# Variants of a minibinder against a Streptomyces ATP-binding protein

The starting design was an 80-residue minibinder modelled against an ATP-binding protein from Streptomyces, of which the sequence here may be a single domain. Every structure and binding outcome below was computed, and none was measured.

Target: MATGTPMNDGADRRDAGDLEARFEGAPQDVTAARLLTDRYLDALERLAAPSEPDRRDDVLLVVTELTGNAVQYAPGPFSLRLRRTFDGVHVVVRDGNPHPPTPRPWSPADNTGSVGWHLVNALATQVSVLTGPEGKDVHVFLPW

Starting design: MSSEGLQVAIRFNFDGVNYQIDQADIEKATELDDGEVHEVEIELPDGDTLVVNIRKRVTDDGSFYLVLFVRLRRRHHRRR

Computed backbone of the complex, before any changes:
Amino acid sequence: MATGTPMNDGADRRDAGDLEARFEGAPQDVTAARLLTDRYLDALERLAAPSEPDRRDDVLLVVTELTGNAVQYAPGPFSLRLRRTFDGVHVVVRDGNPHPPTPRPWSPADNTGSVGWHLVNALATQVSVLTGPEGKDVHVFLPW
Amino acid sequence: MSSEGLQVAIRFNFDGVNYQIDQADIEKATELDDGEVHEVEIELPDGDTLVVNIRKRVTDDGSFYLVLFVRLRRRHHRRR
Repeated sequence: MATGTPMNDGADRRDAGDLEARFEGAPQDVTAARLLTDRYLDALERLAAPSEPDRRDDVLLVVTELTGNAVQYAPGPFSLRLRRTFDGVHVVVRDGNPHPPTPRPWSPADNTGSVGWHLVNALATQVSVLTGPEGKDVHVFLPW
Repeated sequence: MSSEGLQVAIRFNFDGVNYQIDQADIEKATELDDGEVHEVEIELPDGDTLVVNIRKRVTDDGSFYLVLFVRLRRRHHRRR
């Protein structure tokens, strides 16, 4: 029975399934990433209800902030990954900008991007930034 | 590898408090094989301990990330 669709019908093997998506880096990709995340979270909720009602919105906020930063500050392609973890959701955005984010304290003179990064750090249980010559991975771990 | 442009920064939140992982521990965790764990203990002012397990994960494209599991270890039987 080695016909071609066993991985589509194996919910146990796919579990909540990982989301992997690549984008060209256009501004509309932020909305596209959010819509894909929304569908991923629909699937996740069927397997595990969030611990609080705001968990879903927190994931969507983080995805929007990370992909928006990639579009704004890292010309070129970026990728988005989501996966289920032991206690939550792991969000990764990879872009081609080899400089780590430089979070600044919020100030009225700054745009909403600075506020968004502070909110990501407040919502996340863990934040990791891995930066190398070809770009960086921003990892955010959120409770579910 | 250390001066080849790779930089890693990790912070975590536990019970509303933000912590940073020291670079020495990050370096040890970065050198692990896939799935291996490096353990860090952080003593709290009240005598309890945060036990932080840093697990390395290598992805299909050869990149990696570090996952933290944090738990509280209480000095329980002083109360009993």

The binder laid its first strand alongside a target strand, with backbone hydrogen bonds from its Gln7, Ala9, Arg11 and Asn13 to target Thr131, Val129, Val127 and Thr125, respectively. Binder Val8 and Phe64 rested against target Leu130, and binder Phe12 and Leu68 against target Gln126. From the binder's fifth strand, Tyr65 covered target His90, His139 and Phe141, with neighbouring Val67 also meeting Phe141. Target Arg94 formed a salt bridge with binder Asp61 and a hydrogen bond with binder Ser63. Each variant added a binder mutation to the running best, initially this design.

1. L68P was predicted to bind far more weakly than the start. Leu68, in the binder's fifth strand, had leaned on target Gln126 and hydrogen-bonded to it through the backbone, whereas the proline variant could not be placed reliably. Proline lacks an amide hydrogen and fits strands poorly, so it probably disrupted the local backbone.

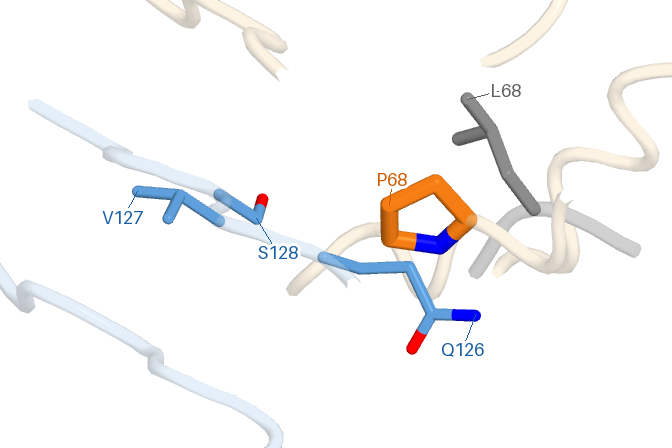
L68P is shown with the old side chain in gray, the new one in orange, and target Gln126, Val127 and Ser128 in blue. The close-ups each come from a single predicted structure, whose polar contacts are dashed; the description keeps to bonds found in a majority of the models.

2. With F12V, predicted affinity decreased sharply. In the binder's first strand, Phe12 had lain against target Gln126, while valine only grazed target Thr125. The large ring may have filled space or supported the strand in a way valine could not.

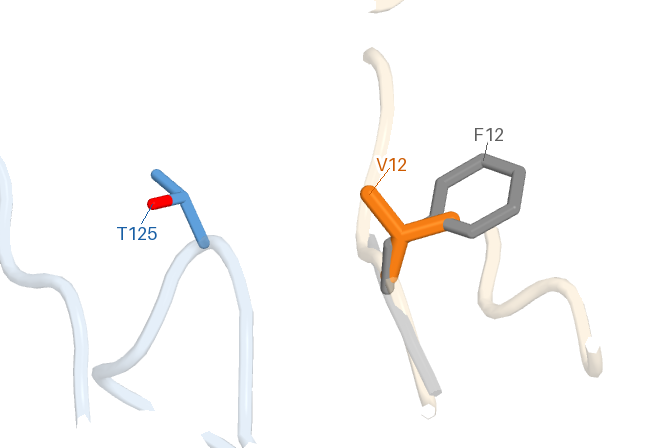
F12V is shown near target Thr125, with the old binder laid onto the new pose.

3. F64M was predicted to bind more tightly and became the running best. The fifth-strand phenylalanine had pressed against target Leu130, which methionine touched only lightly. A flexible side chain may have fitted more comfortably, but the contacts alone did not explain the gain.

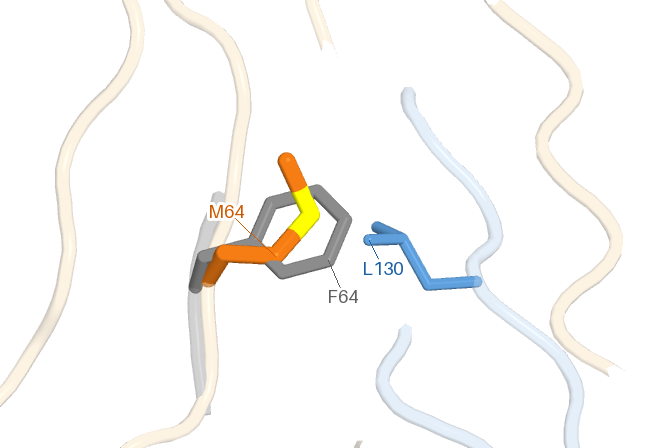
F64M is shown beside target Leu130.

4. L6V was predicted to be strongly deleterious. Leu6, in the loop before the binder's first strand, had reached target Leu130. Valine instead brushed target Thr131 and Gly132, and the binder shifted position, suggesting that leucine's extra length helped seat this end of the strand.

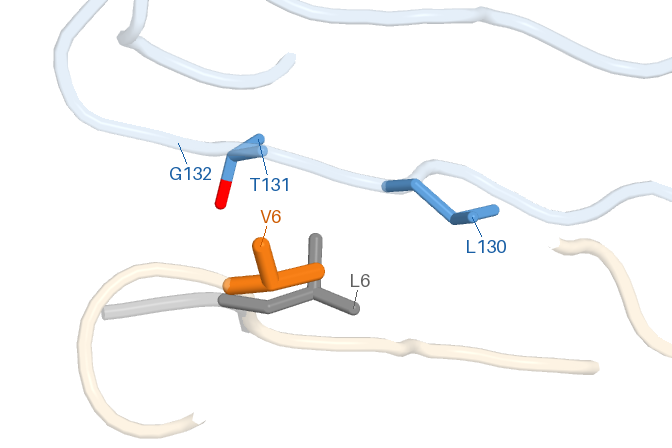
L6V is shown with target Leu130, Thr131 and Gly132.

5. D61F greatly decreased predicted affinity. The binder's loop aspartate had formed a salt bridge with target Arg94, and with phenylalanine no dependable binding arrangement emerged. Both the lost negative charge and the added hydrophobic bulk could have contributed.

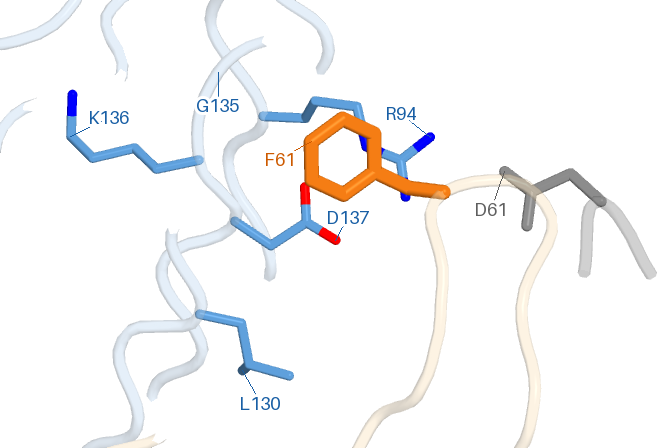
The D61F variant is laid onto the earlier design's pose, with target Arg94, Leu130, Gly135, Lys136 and Asp137.

6. A9Y was predicted to bind more weakly. This first-strand position kept its backbone hydrogen bond to target Val129, and the tyrosine added side-chain contact with the same residue. Binder Gln7 also gained a backbone hydrogen bond to target Thr131. These additions did not account for the decline, though accommodating the ring may have carried a cost.

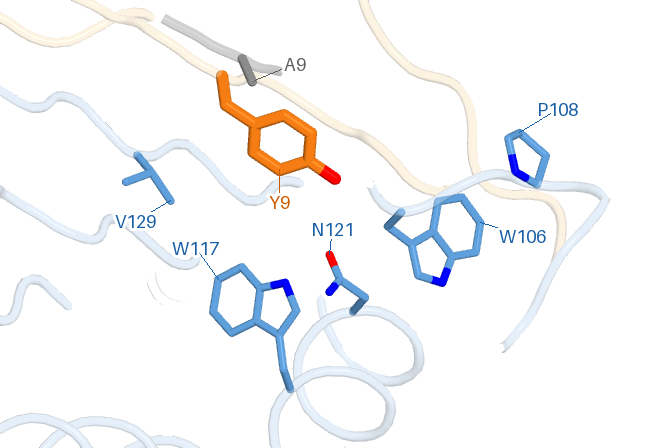
A9Y is shown with target Trp106, Pro108, Trp117, Asn121 and Val129.

7. For L6G, the prediction was much weaker binding. Glycine removed the side chain that had met target Leu130, and the binder's placement became uncertain. Together with L6V, this suggested that the loop needed a hydrophobic side chain of sufficient reach.

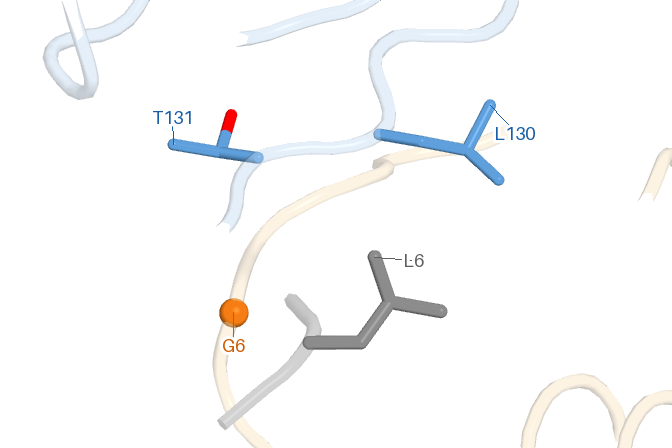
The L6G variant is laid onto the earlier design's pose, beside target Leu130 and Thr131.

8. A9E was predicted to be beneficial and joined F64M in the running best. Like alanine, glutamate made only the backbone hydrogen bond to target Val129, but Asn18 in the binder's second strand gained a hydrogen bond to the backbone of target Asn121. The benefit may therefore have been indirect, with a flexible, charged side chain suiting the site better than tyrosine's ring had.

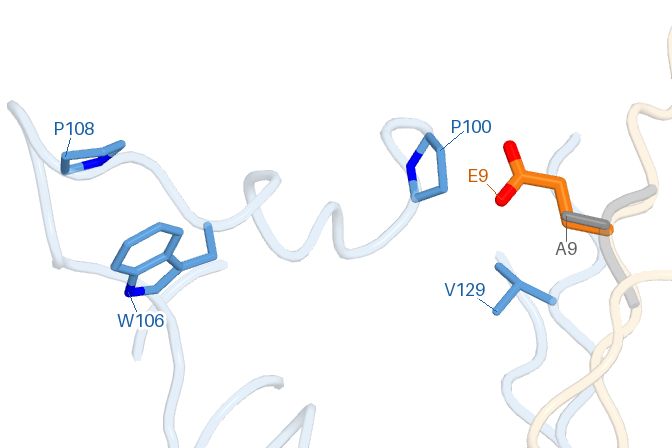
A9E is shown with target Pro100, Trp106, Pro108 and Val129.

9. T59E increased predicted affinity and was carried forward with F64M and A9E. Thr59, in the binder's fourth strand, had made no lasting contact with the target, whereas glutamate formed salt bridges with target Arg81 and Arg83. Its length and negative charge suited this basic pair, and apparently outweighed the loss of close packing between binder Phe12 and target Gln126.

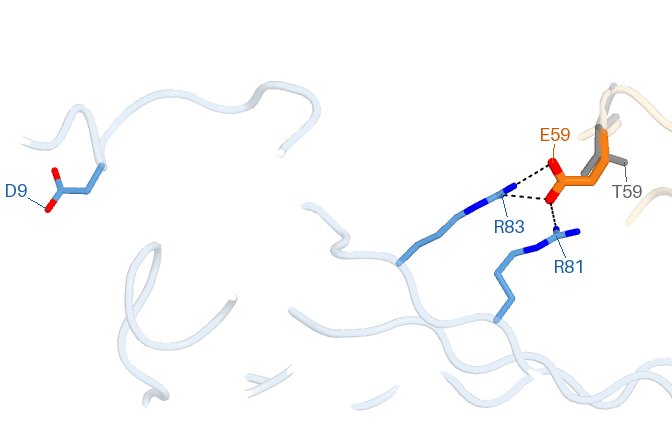
T59E is shown with target Asp9, Arg81 and Arg83.

10. M64G was predicted to be deleterious. Methionine and glycine each made only marginal contact with target Leu130, so the interface offered little explanation. Glycine may have loosened the binder's fifth strand or left a gap that methionine had filled.

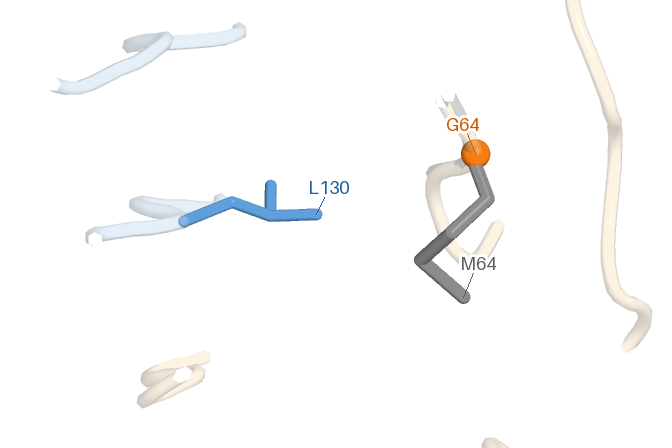
M64G is shown beside target Leu130.

11. With V8F, the binder was predicted to bind more weakly. Both side chains lay against target Leu130 from the first strand. The ring found no additional partner and may have been too bulky for a spot shared with binder Leu6 and Met64.

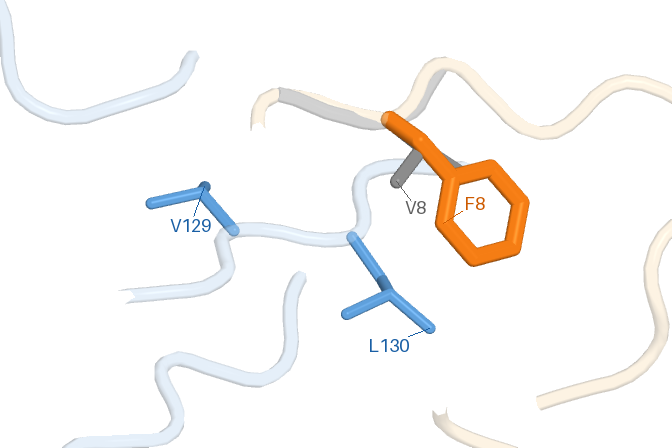
V8F is shown with target Val129 and Leu130.

12. N13Y brought a large decrease in predicted affinity. Binder Asn13 had closed one end of the strand pairing through a backbone hydrogen bond to target Thr125, and the variant had no convincing docked position. Tyrosine can make the same backbone bond, so its bulk was a plausible cause.

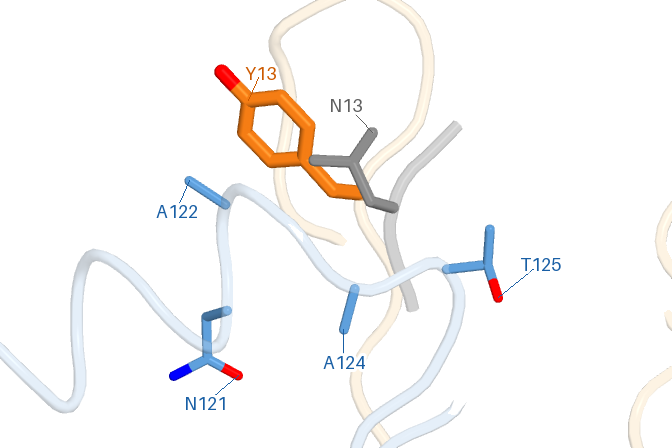
The N13Y variant is laid onto the earlier design's pose, with target Asn121, Ala122, Ala124 and Thr125.

13. V67L was predicted to be neutral, and the running best kept valine. Either side chain reached from the binder's fifth strand to target Phe141, whose aromatic surface seemed to accept both aliphatic shapes.

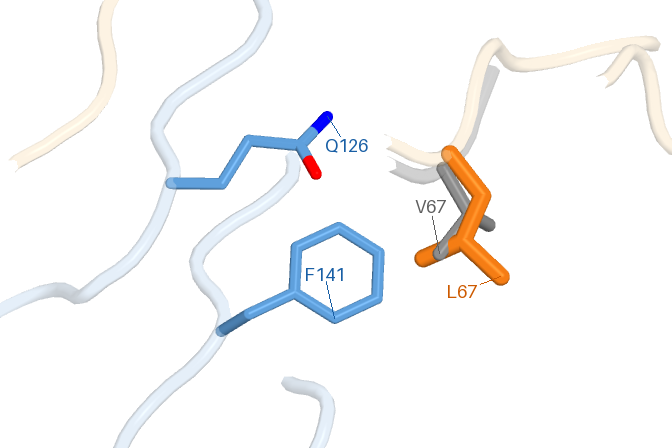
V67L is shown with target Gln126 and Phe141.

14. I10V left predicted affinity about the same and was not retained. Isoleucine and valine both contacted target Gln126 from the binder's first strand. Both are beta-branched residues that favor strands, and isoleucine's extra carbon appeared to add little.

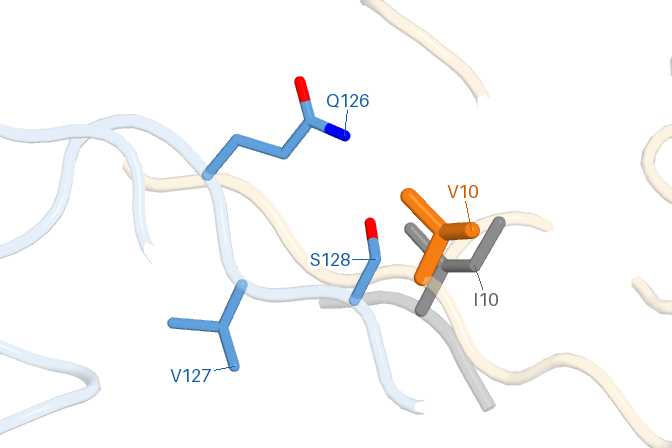
I10V is shown with target Gln126, Val127 and Ser128.

15. F12T was predicted to bind far more weakly. In the running best, binder Phe12 only skimmed target Thr125 and Gln126, yet threonine left the complex without a trustworthy arrangement. Such light contacts could hardly explain the loss. Taken with F12V, it suggested that the ring supported the binder's own structure.

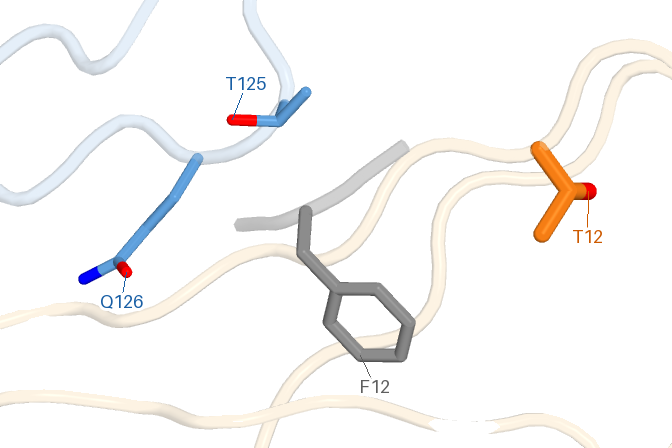
The F12T variant is laid onto the earlier design's pose, beside target Thr125 and Gln126.

16. V8A made no appreciable difference to predicted affinity, so valine stayed. Alanine preserved the contact with target Leu130. Elsewhere, binder Met1 met target Asp137, binder Ile10 met target Ser128, and binder Asn13 hydrogen-bonded to the backbone of target Asn121. These gains may have offset the smaller side chain, or the position may simply have needed little bulk.

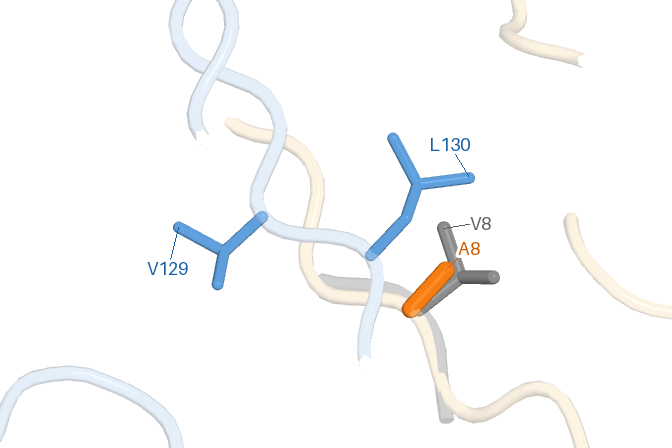
V8A is shown with target Val129 and Leu130.

The overall best design carried A9E+T59E+F64M. It was predicted to bind far more tightly than the start, and its interface was modelled with confidence.

Final design: MSSEGLQVEIRFNFDGVNYQIDQADIEKATELDDGEVHEVEIELPDGDTLVVNIRKRVEDDGSMYLVLFVRLRRRHHRRR

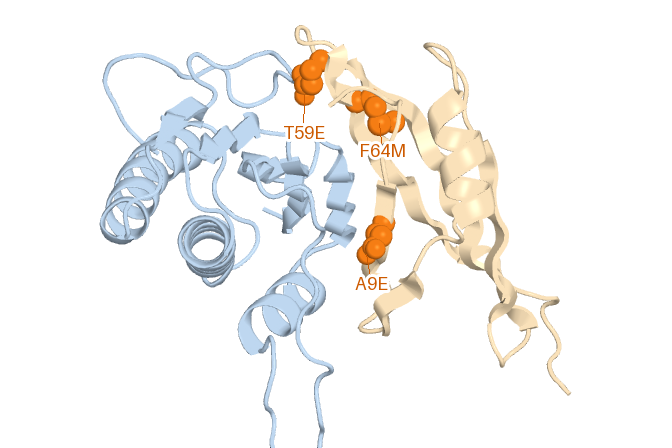
The whole final complex is shown with the target in pale blue, the binder in pale orange, and side chains that differ from the start as orange spheres.

For this target, the predictions favored a binder whose positions 7, 9, 11 and 13 paired through the backbone with the target strand from Thr125 to Thr131. They also favored acidic side chains facing the target's arginines: binder Glu59 for Arg81 and Arg83, and binder Asp61 for Arg94. Around target Leu130, the preferred binder residues were leucine at 6, a small valine or alanine at 8, and methionine at 64. Glutamate did best of the residues tried at 9, as did phenylalanine at 12, while 10 and 67 tolerated modest aliphatic swaps. Binder Ser63 and Tyr65 kept their contacts in the final design but were never varied.

The predictions disfavored introducing aromatic rings at binder positions 8, 9, 13 and 61, shrinking Leu6 or Phe12, and placing glycine at 64 or proline at 68 in the fifth strand.